Computed effects of CDR replacements in a nanobody against an OsmC family peroxiredoxin

The target was an OsmC family peroxiredoxin from a Spirochaetales bacterium, possibly a single domain of the full protein. The binder was a nanobody (VHH) of 121 residues. All structures and all effects on binding described here were computed; none was measured. Both chains are numbered sequentially from the first residue shown.

Target sequence: MSSKTHIKTVYGHGEDGQLINDTGATLPLGVSADRFSPYQMLLGALSYCLYSTHVSLAEKMSVEHTEVVIDVTGTKRDAKVSTLEHVMVDVVGKGVTDQKKFERAFEIATRYCSVFNTISQVAKIEWNISYE

Starting nanobody sequence: QVQLVESGGGSVQAGGSLRLSCAASGVIDDILSMGWFRQAPGKQREFVAAIFSGSGSTYYADSVKGRFTITRDNAKNTMYLQMDSLKPEDTAVYYCNAEVLGEDAKVDDYWGQGTQVTVSS

In silico complex, binder last:
């Protein structure tokens, strides 16, 4: 059974706009300091998908954390169409109750995260986890 | 299905070194981690070391930290355990383990047949 995801974007007379979900939540788009670029949205989607999948699995394994910080860095190809070539995902788990189980949950998350697997068709994704 | 074949066990004097190998075959893309457990006569099987497939992160039991090193050669699908500064307490049958992703995010353990390590005082 397939499902669909829908969003709308709205623009005025410049590059600034809004991404709008089906319930009216918005994300500011543009080149200004308080707005998100297309690339930032793509990398943010990867970060959120990984975290969301990971936390669901970690809860089943009875692993807790106080905070997770994920930094995602993307590198584009030197090509006519500069598609994404490489992504580095740096994860910091703070207050993690069982590091080995946290790691296992994350390994599984990379296999089930649809955004991760979508991006990996065009880019190499590497990742690292550290603990505080 | 994953098959694990250990090698490298043997006898050595205290203070010596051994290197264990574990070659994995079958559905290797589903392997999440590989590792080593050991079982001494009359004792329960205990964790020794593990290495994760994606991140390469390693984990060690406190009793072996600083003396044992786990590594992986992805091209050969082979994991190694370098055991240095061996003690009589390290005498055990060492089992290669793989954690393999199954259906519905379930994790299945696969085991080798074990290889004997004997450390003489």

In the starting model, the nanobody sat mainly on helical residues of the target, from Q99 to Y112, with W127 on a neighboring strand. CDR2 supplied much of the contact. Its F52 lay against target K100, E103, R104 and E107, while Y59 covered Q99, K100 and E103 and hydrogen-bonded to Q99, E103 and Y131. S55 and S57 hydrogen-bonded to target E103. In CDR1, L32 rested on target E107 and I108, and the I31 backbone hydrogen-bonded to R111. In CDR3, L101 contacted target I108, R111 and Y112, A105 met Y112, and E99 formed a salt bridge with R104.

1. The first variant combined D30F in CDR1 with Y59L in CDR2, and computed binding went down sharply. Binder D30 had only grazed target R111, whereas Y59 had combined ring contacts on Q99, K100 and E103 with several hydrogen bonds. Leucine is greasy but has no aromatic ring, and that loss may have contributed. The model gave no reliable placement for the variant, so its new contacts are unknown. The parent sequence was kept.

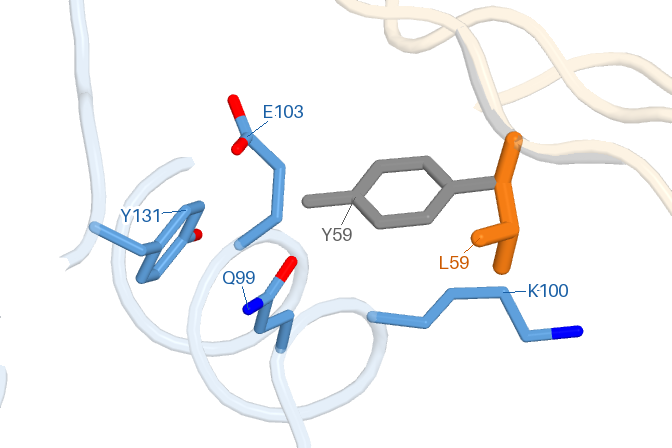
Close-up of Y59L laid onto the earlier design's pose, with the old side chain in gray, the new one in orange and target residues Q99, K100, E103 and Y131 in blue. These views use one predicted model apiece and draw its polar contacts as dashes; only those that persist from model to model count as bonds in the text.

2. F52K in CDR2 and D104I in CDR3 were predicted to be strongly deleterious together. F52 had covered target K100, E103, R104 and E107; D104 had made marginal contact with Y112. Lysine replaces a flat aromatic surface with a flexible charged chain, a plausible reason for the drop, although the pair was not separated. No trustworthy pose emerged, and the parent sequence stayed unchanged.

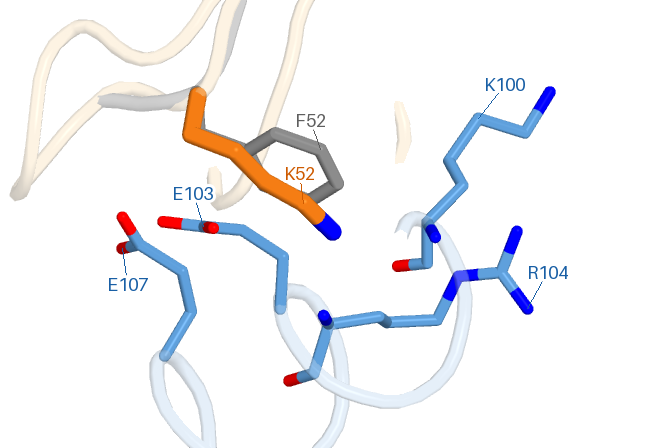
Close-up of F52K laid onto the earlier design's pose, with target residues K100, E103, R104 and E107.

3. E103V and A105L, both in CDR3, were predicted to be neutral as a pair. Binder E103 had lightly touched target Y112, and valine kept no steady contact. Leucine at 105 still lay against Y112, but the backbone hydrogen bond to that residue was no longer seen. The larger greasy side chain may have offset this loss. With no gain, neither replacement was carried forward.

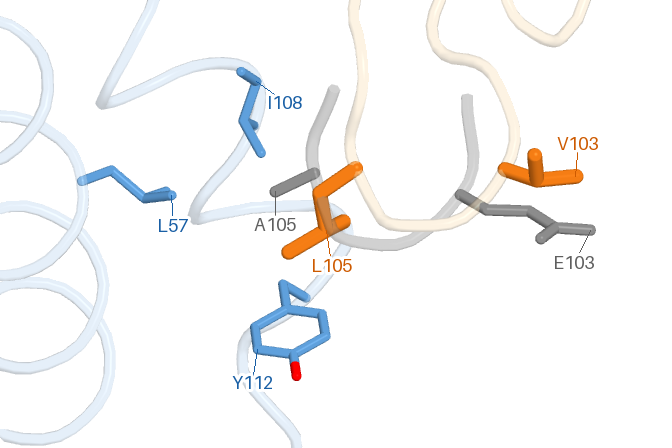
Close-up of A105L and E103V, with target residues L57, I108 and Y112.

4. Computed binding fell steeply with Y59T in CDR2 and L101V in CDR3. Y59 had supplied ring contacts and hydrogen bonds around target Q99 and E103, while L101 had filled space beside I108, R111 and Y112. Both new side chains are smaller, so lost contact area is a reasonable inference. The variant could not be placed dependably, and the shares of the two changes remain unknown. The parent sequence was retained.

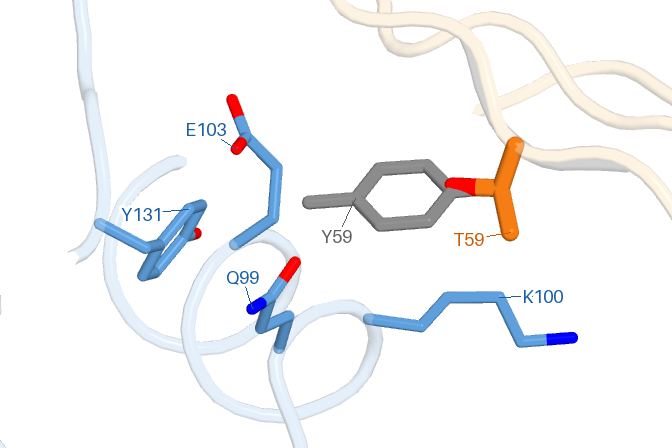
Close-up of Y59T laid onto the earlier design's pose, with target residues Q99, K100, E103 and Y131.

5. D29S in CDR1 with G54R in CDR2 left computed binding essentially level. S29 gained a backbone hydrogen bond to target R111. R54 kept the backbone hydrogen bond to E107, lay against E107, R111 and W127, and hydrogen-bonded to T110. These additions came with a cost: the new arginine sat near the like-charged R111, and S55 lost its backbone hydrogen bond to E107. Such opposing effects could explain the flat result. The parent sequence remained in place.

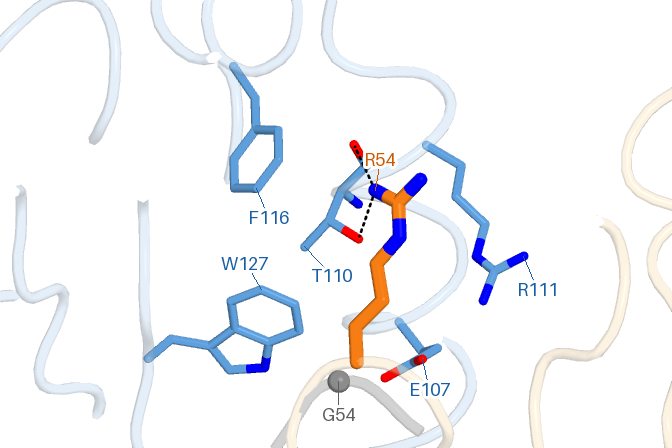
Close-up of G54R, with target residues E107, T110, R111, F116 and W127.

6. L32E in CDR1 and F52G in CDR2 together caused a large predicted loss. L32 had rested on target E107 and I108, and F52 had spanned K100, E103, R104 and E107. Glutamate brings negative charge toward E107, while glycine removes the aromatic side chain altogether; either could have hurt. The predicted complex was too uncertain to show which mattered more. Neither replacement was kept.

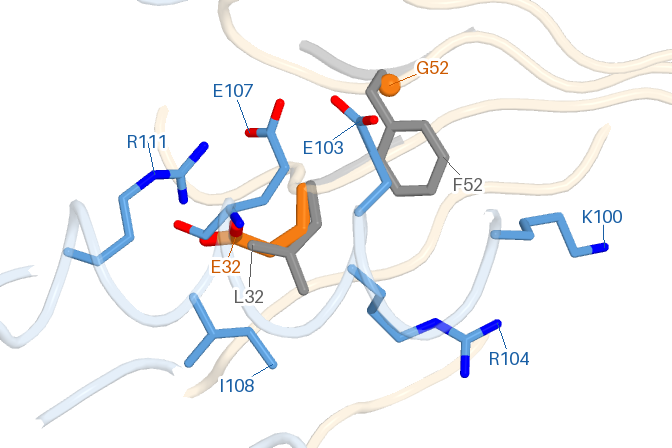
Close-up of L32E and F52G laid onto the earlier design's pose, with target residues K100, E103, R104, E107, I108 and R111.

7. F52W in CDR2 with A105F in CDR3 was predicted to be strongly deleterious. Phenylalanine at 52 had covered four target residues, K100, E103, R104 and E107, and the small A105 had sat against Y112 with a backbone hydrogen bond. Both replacements are aromatic but bulkier, so crowding is one possible cause. The modelled position was not dependable enough to confirm it, and the parent sequence stood.

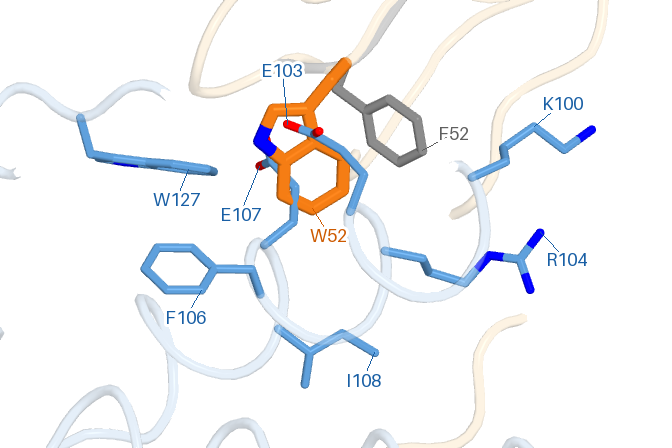
Close-up of F52W laid onto the earlier design's pose, with target residues K100, E103, R104, F106, E107, I108 and W127.

8. With D29Q in CDR1 and F52H in CDR2, computed binding again dropped by a wide margin. D29 had made slight contact with target R111, while F52 had covered K100, E103, R104 and E107. Histidine retains an aromatic ring but is more polar than phenylalanine, which may suit this contact less well. The interface of the variant was not resolved with confidence, and the paired change prevents firm attribution. The parent sequence was unchanged.

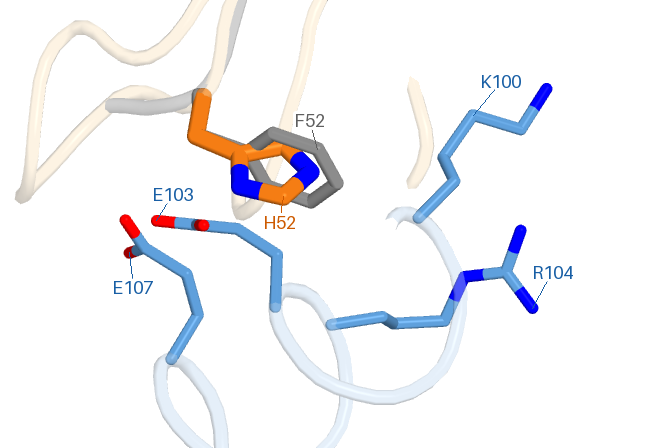
Close-up of F52H laid onto the earlier design's pose, with target residues K100, E103, R104 and E107.

9. A50T and S53R, both in CDR2, were predicted to be beneficial together. Residue 50 went from no steady contact to a faint touch on target K100. S53 had brushed E107 and R111; its arginine replacement lay close to R111, a like-charge pairing that would not be expected to help. The listed contacts therefore do not explain the gain. Both replacements entered the parent sequence.

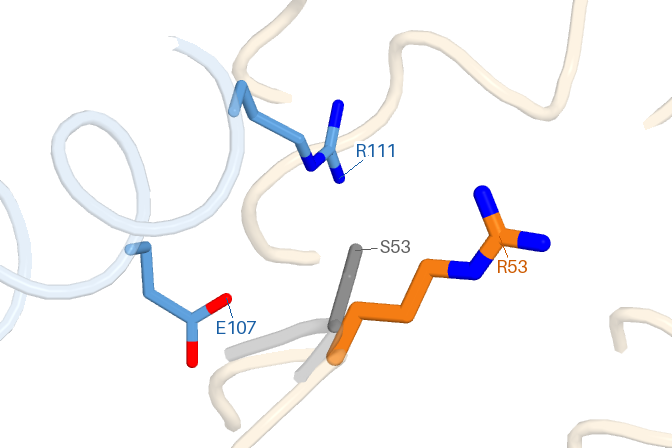
Close-up of S53R, with target residues E107 and R111.

10. L32V in CDR1 and S57A in CDR2 raised computed binding further. V32 still lay against target E107, though the shorter side chain no longer showed its contact with I108. A57 kept its contact with E103 but lost the serine hydrogen bond. The gain thus came despite fewer listed interactions, and the contacts do not account for it. The pair was carried forward.

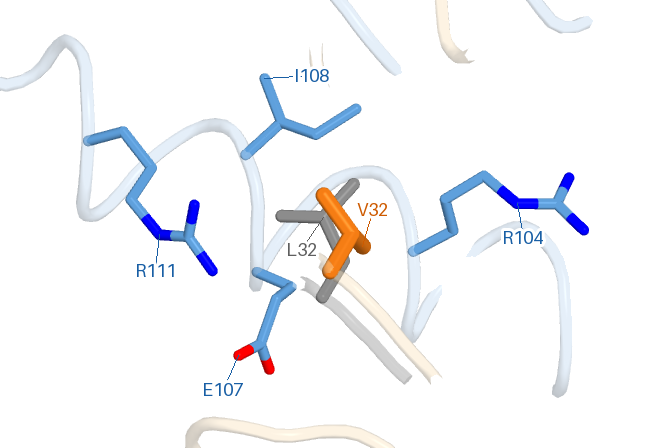
Close-up of L32V, with target residues R104, E107, I108 and R111.

11. Y59E in CDR2 with L101I in CDR3 produced a large predicted loss. In the updated parent sequence, Y59 still lay on target Q99, K100 and E103 and hydrogen-bonded to Q99 and E103. Glutamate removes the ring and places negative charge near E103, a likely source of repulsion. L101I, beside I108, R111 and Y112, may also have contributed. No credible bound arrangement was obtained, and both changes were dropped.

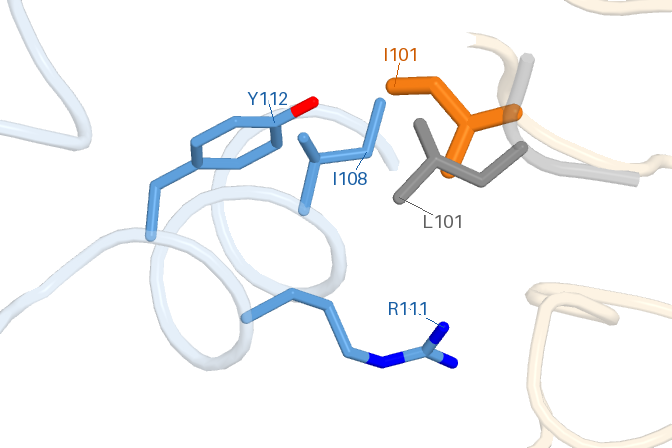
Close-up of L101I laid onto the earlier design's pose, with target residues I108, R111 and Y112.

12. Y59F, tested alone in CDR2, was predicted to be beneficial. Phenylalanine kept the contacts with target Q99, K100 and E103 but gave up the tyrosine hydrogen bonds to Q99 and E103. Because nothing else changed, the gain belongs to this replacement. It suggests that the ring mattered more here than the hydroxyl group. F59 joined the parent sequence.

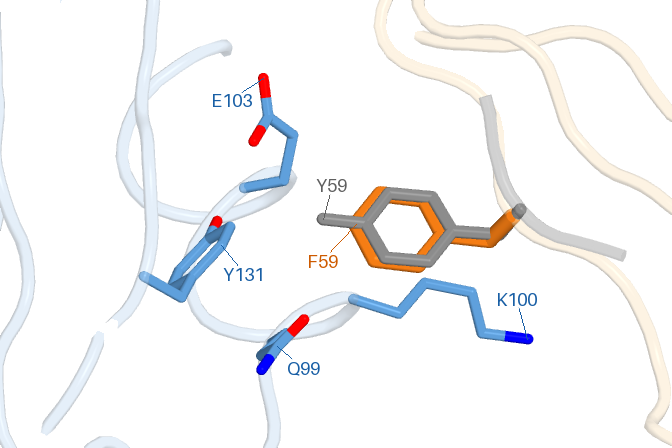
Close-up of Y59F, with target residues Q99, K100, E103 and Y131.

13. L101Y and D104E, both in CDR3, lowered computed binding, a clear but not drastic decline. Y101 still met target I108, R111 and Y112, and E104 touched Y112 as lightly as D104 had. Elsewhere, S55 lost its backbone hydrogen bond to E107. The bulkier tyrosine may have disturbed the fit, although its own listed contacts were unchanged. The parent sequence was kept.

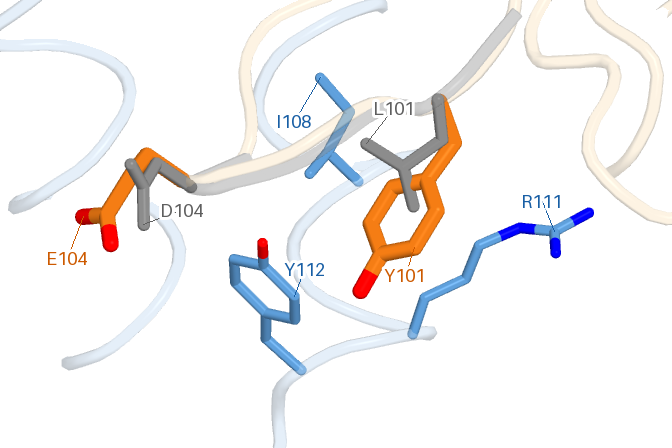
Close-up of L101Y and D104E, with target residues I108, R111 and Y112.

14. I31S in CDR1 together with V107A in CDR3 was predicted to be severely deleterious. I31 had hydrogen-bonded to target R111 through its backbone, and V107 had made minor contact with I108. Both replacements reduce greasy surface, which may have weakened the fit, but these modest starting contacts do not fully explain so large a fall. The model did not yield a secure pose, and neither change was retained.

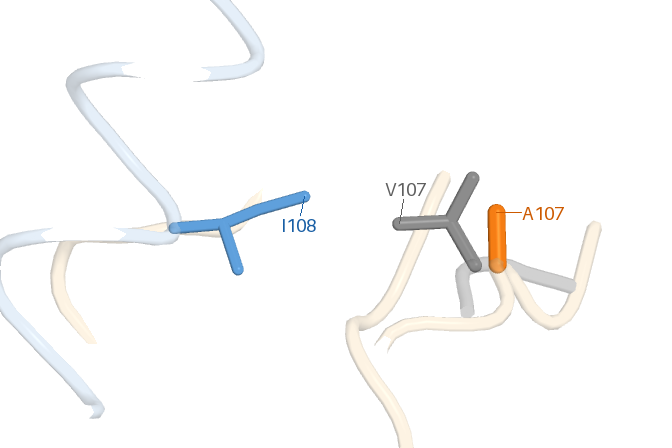
Close-up of V107A laid onto the earlier design's pose, with target residue I108.

15. I31V in CDR1 and G54D in CDR2 also sent computed binding down sharply. The backbones of I31 and G54 had hydrogen-bonded to target R111 and E107, respectively. Aspartate at 54 adds negative charge near E107, so repulsion is a plausible contributor. The variant's placement was too unsure to test that idea, and the effect of I31V was not isolated. The parent sequence remained as before.

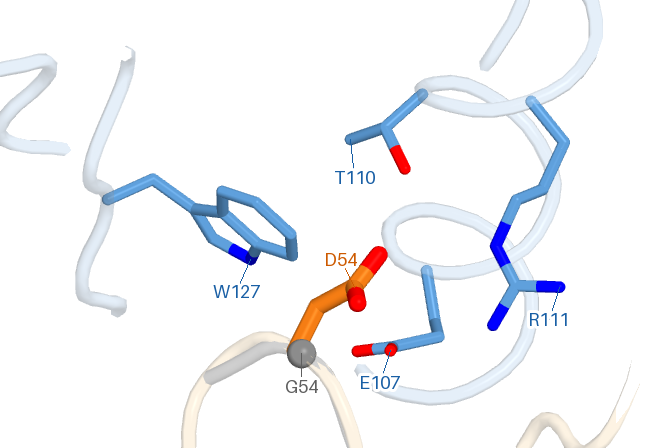
Close-up of G54D laid onto the earlier design's pose, with target residues E107, T110, R111 and W127.

16. G54L in CDR2 and A105I in CDR3 were predicted to be deleterious, though less so than the pair before them. L54 kept the backbone hydrogen bond to target E107 and added contacts with E107, R111 and W127. I105 reached L57 and Y112 but lost its backbone hydrogen bond to Y112, and L101 lost contact with R111. The added bulk may have shifted CDR3 unfavorably. The parent sequence was left intact.

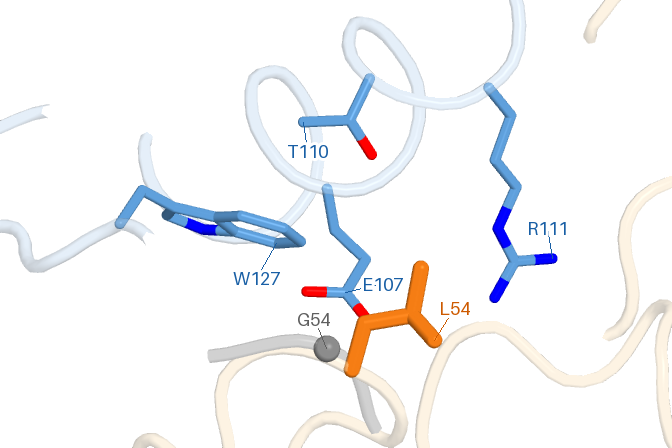
Close-up of G54L, with target residues E107, T110, R111 and W127.

The best design was therefore the parent sequence reached with Y59F, carrying A50T, S53R, L32V, S57A and Y59F. Its computed binding was far better than that of the starting nanobody, with moderate confidence in the predicted interface.

Final nanobody sequence: QVQLVESGGGSVQAGGSLRLSCAASGVIDDIVSMGWFRQAPGKQREFVATIFRGSGATFYADSVKGRFTITRDNAKNTMYLQMDSLKPEDTAVYYCNAEVLGEDAKVDDYWGQGTQVTVSS

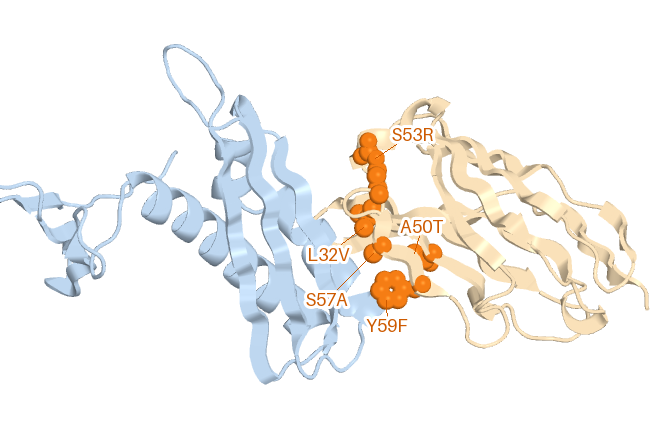
The whole final complex, with the target in pale blue, the binder in pale orange and the side chains that differ from the start as orange spheres.

For this target, the predictions favored an aromatic, largely nonpolar CDR2 surface over the helix. Phenylalanine at binder position 52 covered target K100, E103, R104 and E107; lysine, glycine, tryptophan and histidine all accompanied large losses, though always beside a second change. At position 59, phenylalanine was the one clearly isolated improvement, while leucine, threonine and glutamate appeared only in failing pairs. An aromatic ring without the hydroxyl group was thus favored against Q99, K100 and E103.

Leucine at position 101 appeared to suit the patch formed by target I108, R111 and Y112, since valine, isoleucine and tyrosine all occurred in weaker variants. Small residues were favored at 54 and 105: larger ones brought no gain, even where they added contacts. At position 32, compact, greasy valine was compatible with improvement, whereas glutamate near E107 was part of a marked failure. Isoleucine at 31 was best left alone on present evidence, although neither of its replacements was tested singly.

T50, R53 and A57 belonged to improved pairs, but their separate contributions remain unknown. R53 also cautions against judging by charge alone, because it accompanied a gain despite lying near target R111. Overall, the predictions favored preserving the two CDR2 rings and the CDR3 leucine, avoiding added negative charge near E103 and E107, and not assuming that more contacts or hydrogen bonds mean stronger binding.